A nanobody against pantetheine-phosphate adenylyltransferase

The target is pantetheine-phosphate adenylyltransferase from Bacillaceae, possibly one domain of it: MKAIYPGSFDPITNGHIDIINRASEFFNEILVAGLVNSKKQYLFSTEERRQLIEQSFKDNKKVKVDTFEGLLVDYMKEHNYRAIIKGLRTVTD

The starting nanobody, numbered sequentially along its chain, is: QVQLVESGGGLVQPGGSLRLSCAASGFTSSILWTYWVRQAPGKGPEWLSHMRYDSNDGKYTDSVKGRFTISRDNAKNTLYLQMNSLKPDDTAVYYCVAFVPGSRARTYWGQGTQVTVSS

Predicted structure:
Amino acid sequence: MKAIYPGSFDPITNGHIDIINRASEFFNEILVAGLVNSKKQYLFSTEERRQLIEQSFKDNKKVKVDTFEGLLVDYMKEHNYRAIIKGLRTVTD
Amino acid sequence: QVQLVESGGGLVQPGGSLRLSCAASGFTSSILWTYWVRQAPGKGPEWLSHMRYDSNDGKYTDSVKGRFTISRDNAKNTLYLQMNSLKPDDTAVYYCVAFVPGSRARTYWGQGTQVTVSS
Repeated sequence: MKAIYPGSFDPITNGHIDIINRASEFFNEILVAGLVNSKKQYLFSTEERRQLIEQSFKDNKKVKVDTFEGLLVDYMKEHNYRAIIKGLRTVTD
Repeated sequence: QVQLVESGGGLVQPGGSLRLSCAASGFTSSILWTYWVRQAPGKGPEWLSHMRYDSNDGKYTDSVKGRFTISRDNAKNTLYLQMNSLKPDDTAVYYCVAFVPGSRARTYWGQGTQVTVSS
């Protein structure tokens, strides 16, 4: 079973890494999907964010990395993802 | 024992300058990225600047661009943040952060050094 973990990852944090590593115990594949919004300024470039994610899960065959622009639901339909990993932390509570 | 130790903070008048140092020790794995992060009272962390460990090019958030300069001395295993034209809004605890890649990567944080900009 495969899942997607969408986010800005500007940059990826220990919290993100811990969530993804825990989720990898339940899913055969996790796509860490970097959102690209052309109207948003990011501190880290798209390539820097991708590199940081890749370097966070070196040699982990379960973790795939991609970036996309547009609606998450459209991306999931196009790439056959049906499960979303949500963060366990809520900073607005 | 992995350790990052910041120094060079203090009280300075608006328009003044400080240079922060971050001495790294005990790392048996390669550091790949280094960051400076600050946290003002009652606020969340703000990533100010970052640099790849094998590059001389730094990146900066807009609020410090042109005023702050990240640099590194490989012989001393030390990261620096030169802060010029300091403003009261720059008052915060400043942290040095190191990213160590791997199959289970980790970022390491120093203890922080206080910078206070006040007349």

All structures and binding outcomes here are predicted by computation, not measured.

The first step is T107N in the binder's CDR3, where the threonine hydrogen-bonds to target N14 through both backbone and side chain. The mutant comes out ahead in the prediction and becomes the parent sequence. Asparagine keeps the same bonds, while binder S103 gains a backbone hydrogen bond to target D59 and framework W47 leaves target L43. The gain may reflect a resettling of the loop.

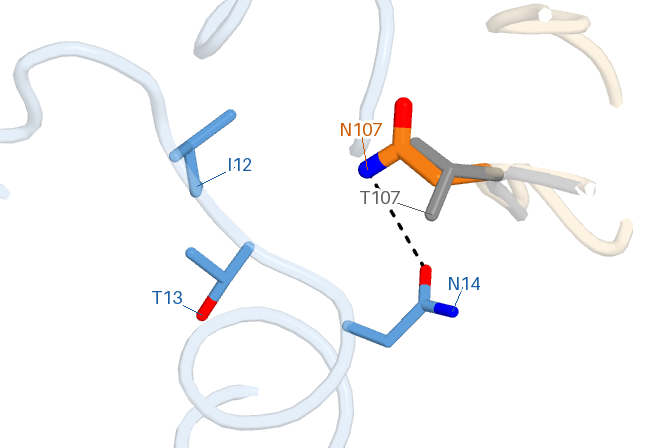
T107N beside target I12, T13 and N14, with the old side chain in gray, the new one in orange and target residues in blue. These views use one predicted model apiece and draw its polar contacts as dashes; the discussion ignores those that don't recur across predictions.

F99W, P101Y and R106K follow, all in CDR3. F99 rests on the target's helical L52, Q55 and S56, P101 touches Q55, and R106 lies against N14 while forming a salt bridge with D18. The predicted effect is strongly negative, and no reliable pose emerges. The larger rings may crowd the helix, or lysine may be a poor substitute for arginine.

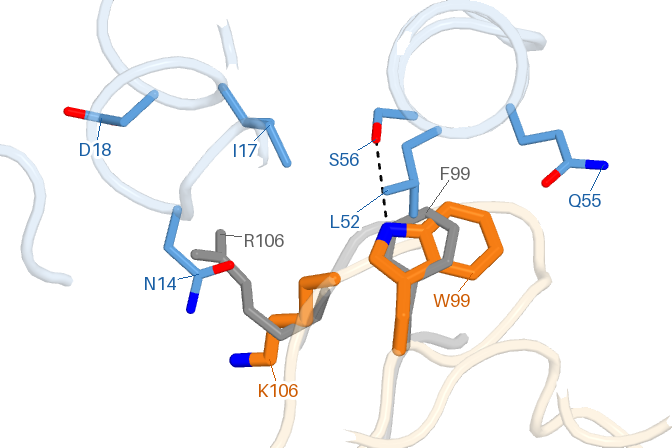
F99W and R106K with target N14, D18, L52, Q55 and S56.

S103H and R106L replace the serine that bonds to target D59 and the arginine paired with target D18. This variant comes out far behind in the prediction. Histidine keeps the backbone hydrogen bond and leucine still touches N14, but the salt bridge is gone. Leaving the aspartate without its positive partner is a likely cost, although the two mutations are not separated.

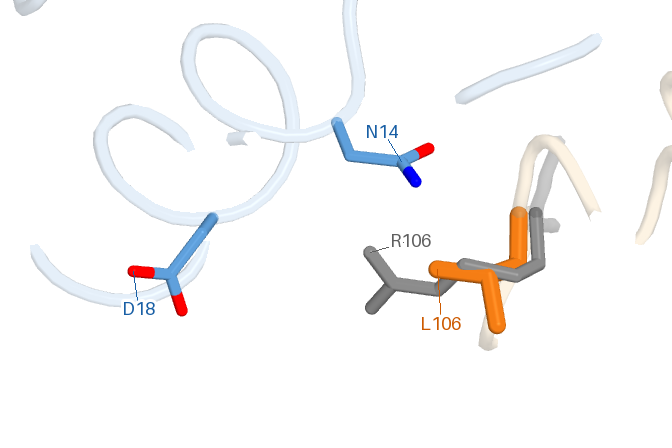
R106L beside target N14 and D18.

The next step combines Y35S, F99T and R106N. Y35, in CDR1, contacts target F44, F99 covers target L52, Q55 and S56, and R106 pairs with target D18. The predicted effect is large and negative, with no dependable placement of the binder. Two aromatic rings and a charge disappear together, plausibly removing support from several parts of the site.

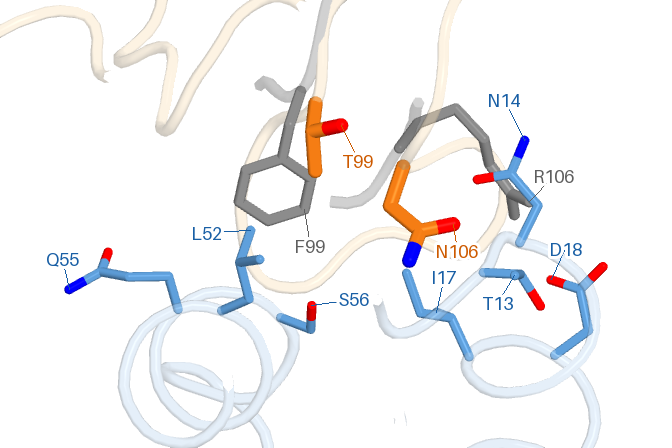
F99T and R106N laid onto the earlier pose, with target N14, D18, L52, Q55 and S56.

G102D adds a side chain to a CDR3 glycine that only grazes target Q55 and D59. It comes out behind in the prediction. The aspartate forms a salt bridge with target K58, but binder L32 loses Q55, S103 loses its bond to D59, and R106 stops packing against N14. Glycine may permit a loop shape that is worth more than an exposed ion pair.

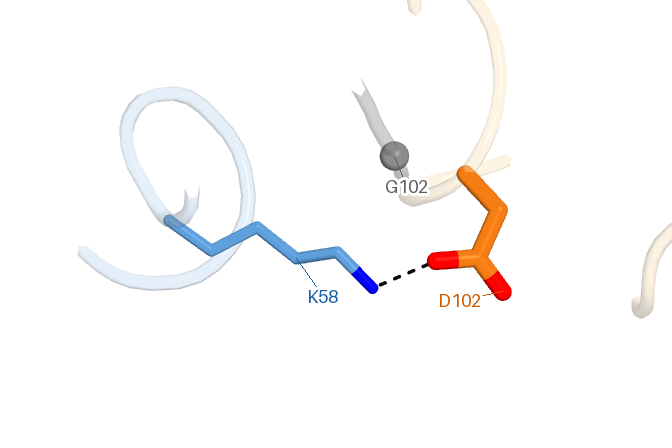
G102D beside target K58.

W33Y and R52S alter CDR1 and CDR2. The tryptophan lies on target E48 and L52, and the arginine just brushes target Q51. The predicted effect is positive, and both mutations enter the parent sequence. Tyrosine keeps the tryptophan's partners, reaches target F44 and hydrogen-bonds to Q51, while serine makes no lasting contact. A ring with a polar tip seems suited to this mixed surface, though losing the arginine may also contribute.

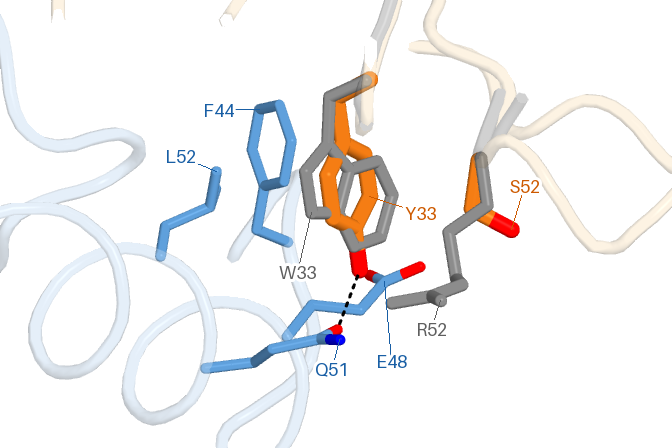
W33Y and R52S with target F44, E48, Q51 and L52.

L32S, P101S and N107F come next. L32, in CDR1, leans on target Q51 and Q55, P101 meets Q55, and N107 now hydrogen-bonds to the backbone of target I12 as well as to N14. In the prediction the variant falls far behind. S32 bonds to Q55, S101 makes only glancing contact, and F107 sits against target I12, N14 and L52, keeping only its backbone hydrogen bond. Binder Y33, Y35 and W47 lose target E48, P11 and T13 respectively, suggesting that a ring in place of the small amide disturbs the wider fit.

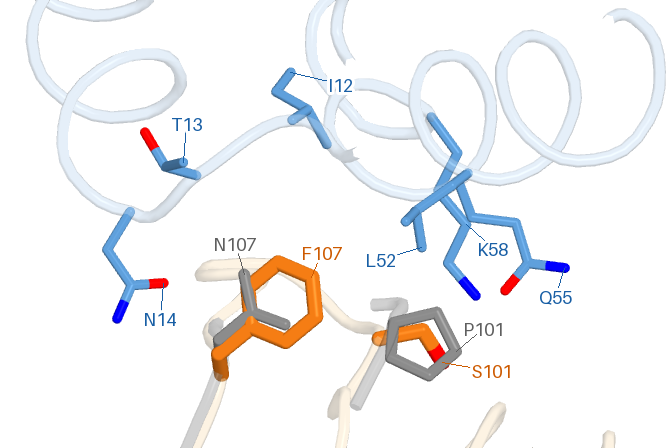
N107F and P101S with target I12, N14, L52, Q55 and K58.

Y35R and R106I replace the tyrosine on target P11 and F44 and the arginine at target N14 and D18. The predicted effect is strongly negative, and the pose is left uncertain. A charge now faces a nonpolar patch and a hydrocarbon faces a carboxylate, so either mismatch could be responsible.

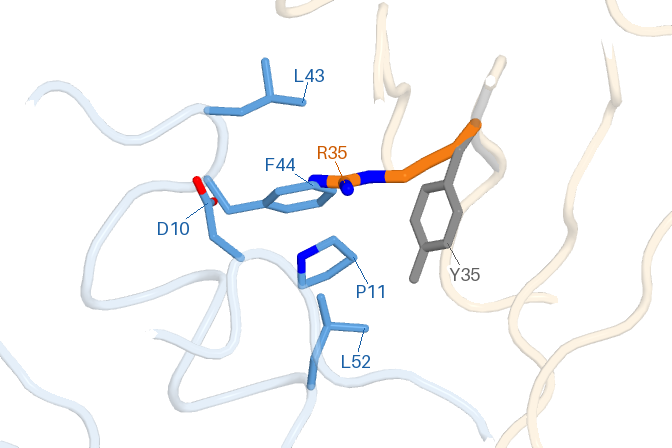
Y35R laid onto the earlier pose, near target D10, P11, L43 and F44.

Y35E changes the same tyrosine over target P11 and F44, together with A105D at a CDR3 alanine touching target S56. The pair comes out far behind in the prediction, without a trustworthy complex. Carboxylates are costly to remove from water, and neither old contact offers a compensating positive charge.

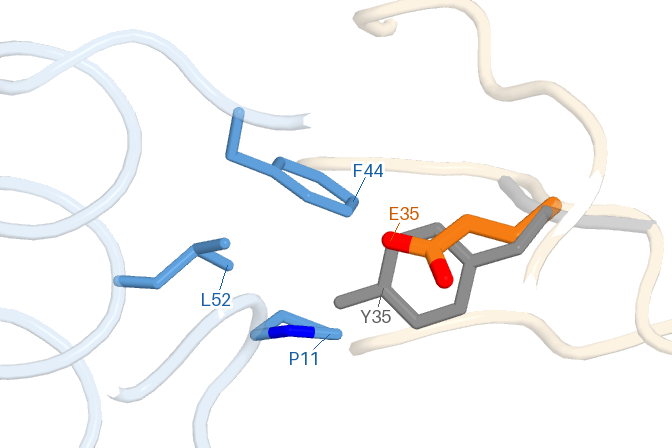
Y35E laid onto the earlier pose, near target P11, F44 and L52.

L32I, Y35I and R106K change the residues on target Q51 and Q55, on P11 and F44, and on N14 and D18, respectively. The predicted effect is again large and negative. I32 retains only Q55 and I35 only F44, while K106 hovers near target N14 and I17 with no salt bridge. Keeping hydrophobicity or charge appears insufficient when shape and reach change.

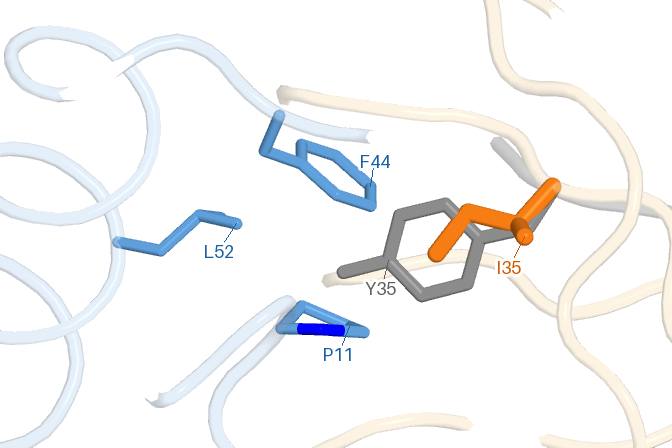
Y35I with target P11, F44 and L52.

P101V alone replaces the proline against target Q55. It comes out about level in the prediction, and the parent sequence stays as it is. Valine also rests on Q55, although binder L32, S103 and A105 lose their packing on target Q55, D59 and S56. The proline ring itself seems dispensable.

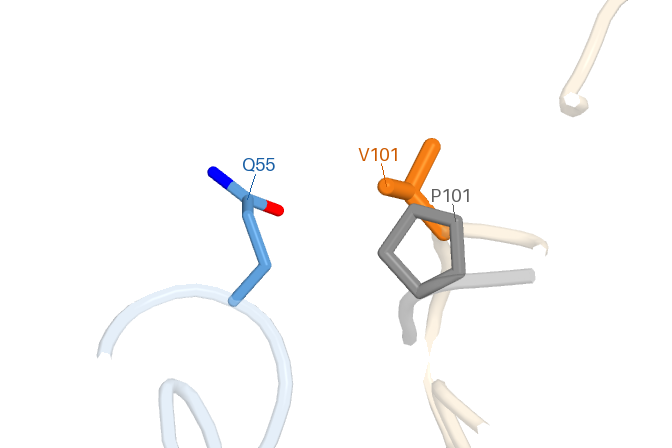
P101V beside target Q55.

The following step joins Y33L, S103H and N107S. Y33 spans target F44, E48 and L52 and bonds to Q51, S103 touches target D59, and N107 bonds to target I12 and N14. The variant lands far behind in the prediction. H103 makes a backbone hydrogen bond to D59, but leucine holds only F44 and L52, serine keeps only the backbone bond to N14, and binder Y35 leaves F44. The lost side-chain hydrogen bonds are a plausible cause.

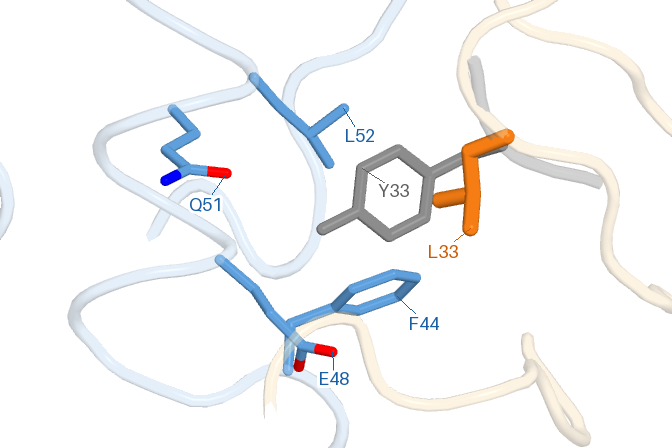
Y33L with target F44, E48, Q51 and L52.

Y33W, G102M and S103D replace the tyrosine bonded to target Q51, the glycine skirting target Q55 and D59, and the serine against D59. The predicted effect is negative. Tryptophan covers target F44, E48, Q51 and L52 and bonds to Q55 instead, methionine finds no stable partner, and aspartate scarcely meets D59. Since the ring remains well engaged, the cost may lie in losing the glycine or bringing like charges together.

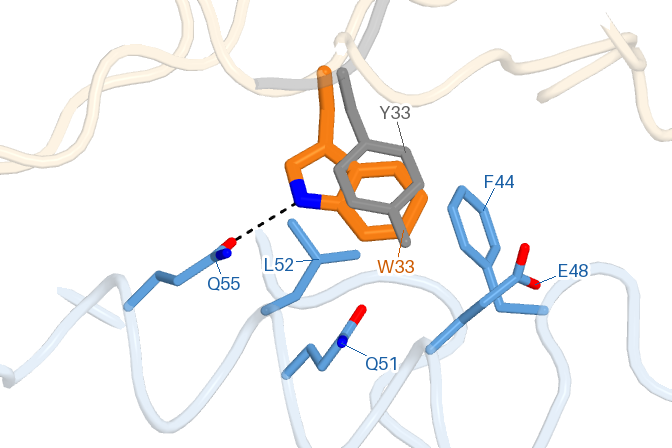
Y33W with target F44, E48, Q51, L52 and Q55.

L32S, F99T and P101L all change residues that touch target Q55, with L32 also reaching Q51 and F99 reaching L52 and S56. This combination comes out far behind in the prediction and yields no convincing pose. Small polar side chains at 32 and 99 probably leave too little packing against the helix, while leucine's role at 101 is unclear.

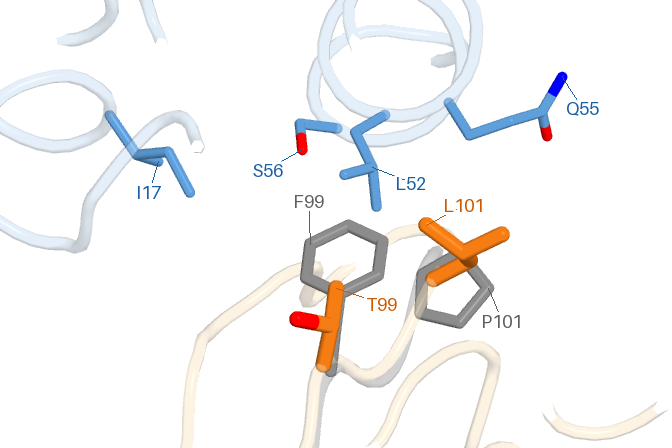
F99T and P101L with target I17, L52, Q55 and S56.

L32Q changes only the leucine lying on target Q51 and Q55. Its predicted effect is negative. Glutamine still touches Q55 but not Q51, and neighbouring binder Y33 loses its hydrogen bond to Q51. Leucine may therefore help hold that pairing in place, even though its own partners are polar.

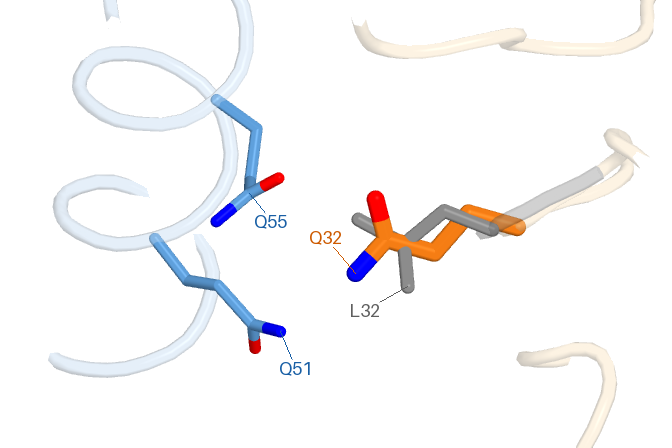
L32Q beside target Q51 and Q55.

Y35I, H50N and A105S form the next step. Y35 covers target P11 and F44, and A105 meets target S56. H50, in CDR2, lies against target L43, F44 and E48 and hydrogen-bonds to E48. The prediction puts the variant far behind, with its position on the target unresolved. Removing both rings beside F44 may undo that patch, since asparagine offers histidine's polarity with less surface.

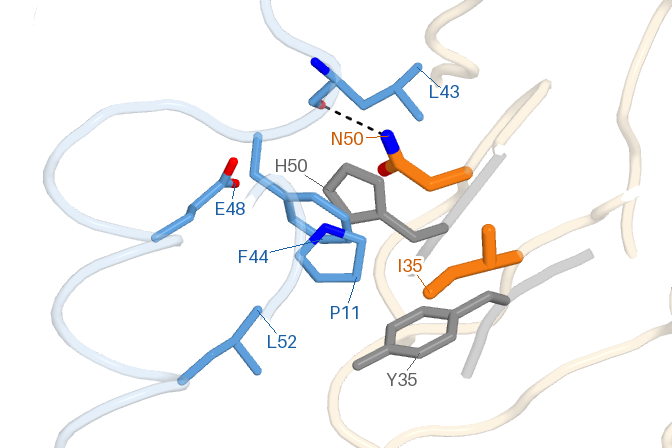
H50N and Y35I with target P11, L43, F44 and E48.

S52R, P101V and A105T replace a serine with no settled contact, the proline on target Q55 and the alanine on target S56. The variant comes out ahead in the prediction and becomes the parent sequence. The restored arginine rests against target E48, valine touches Q55 and K58, and threonine spans Q55 and S56. Binder G102 gains a backbone hydrogen bond to K58, while F99 loses S56 and S103 loses D59. P101V alone is neutral, so the gain probably involves the arginine near an acidic residue, the threonine's fuller packing, or the combination.

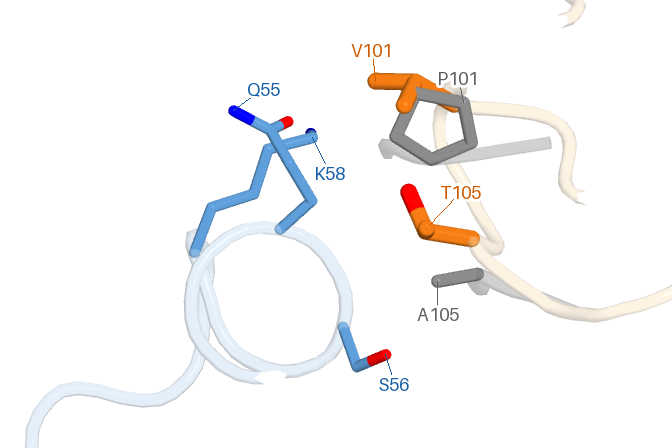
A105T and P101V with target Q55, S56 and K58.

L32S, Y35K and T105K change the leucine on target Q55, the tyrosine on target P11 and F44, and the threonine on target Q55 and S56. The predicted effect is strongly negative, no credible pose is found, and the parent sequence is kept. Long charged side chains probably fit poorly where a ring and a compact residue sit, and serine offers less packing than leucine.

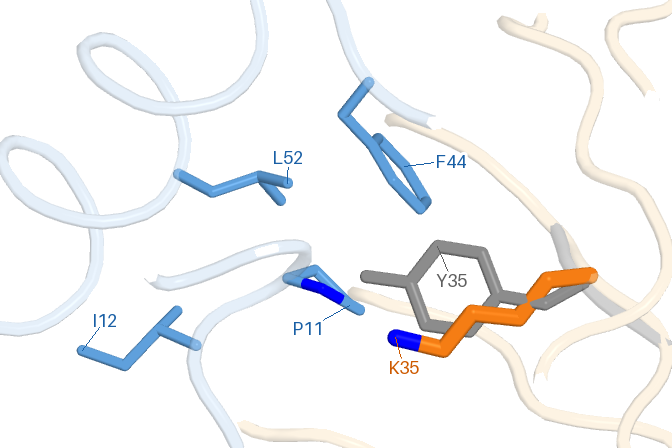
Y35K laid onto the earlier pose, near target P11, I12, F44 and L52.

The best design overall differs from the start by W33Y, P101V, A105T and T107N, and comes out far ahead of it in the prediction, with a confidently modelled interface. Its sequence is: QVQLVESGGGLVQPGGSLRLSCAASGFTSSILYTYWVRQAPGKGPEWLSHMRYDSNDGKYTDSVKGRFTISRDNAKNTLYLQMNSLKPDDTAVYYCVAFVVGSRTRNYWGQGTQVTVSS

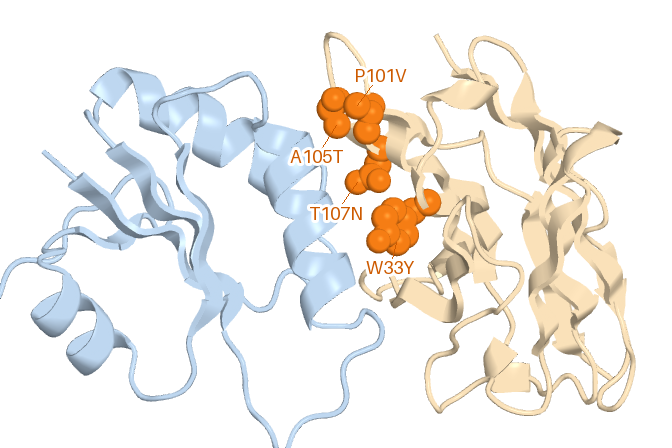
The final complex, with the target in pale blue, the binder in pale orange and side chains that differ from the start as orange spheres.

On this target, the predictions favor rings over the loop residues P11, L43 and F44 and the helix bearing E48, Q51 and L52. Binder Y33, Y35, W47, H50 and F99 supply them, with Y33 hydrogen-bonding to Q51 and H50 to E48, beside binder R52. Around target Q55, S56 and K58, they favor leucine at binder position 32, valine or proline at 101, a compact threonine or alanine at 105, and glycine at 102. At target I12, N14 and D18, they favor asparagine at 107 for hydrogen bonds and arginine at 106 for the salt bridge.

The predictions argue against polar replacements for L32, side chains at 102, and charges at 35 or 105. Every variant that replaces Y35, F99 or R106 falls far behind, even with lysine at 106, although each carries other mutations that may share the blame. A new salt bridge or hydrogen bond is not favored when it comes at the expense of the surrounding fit.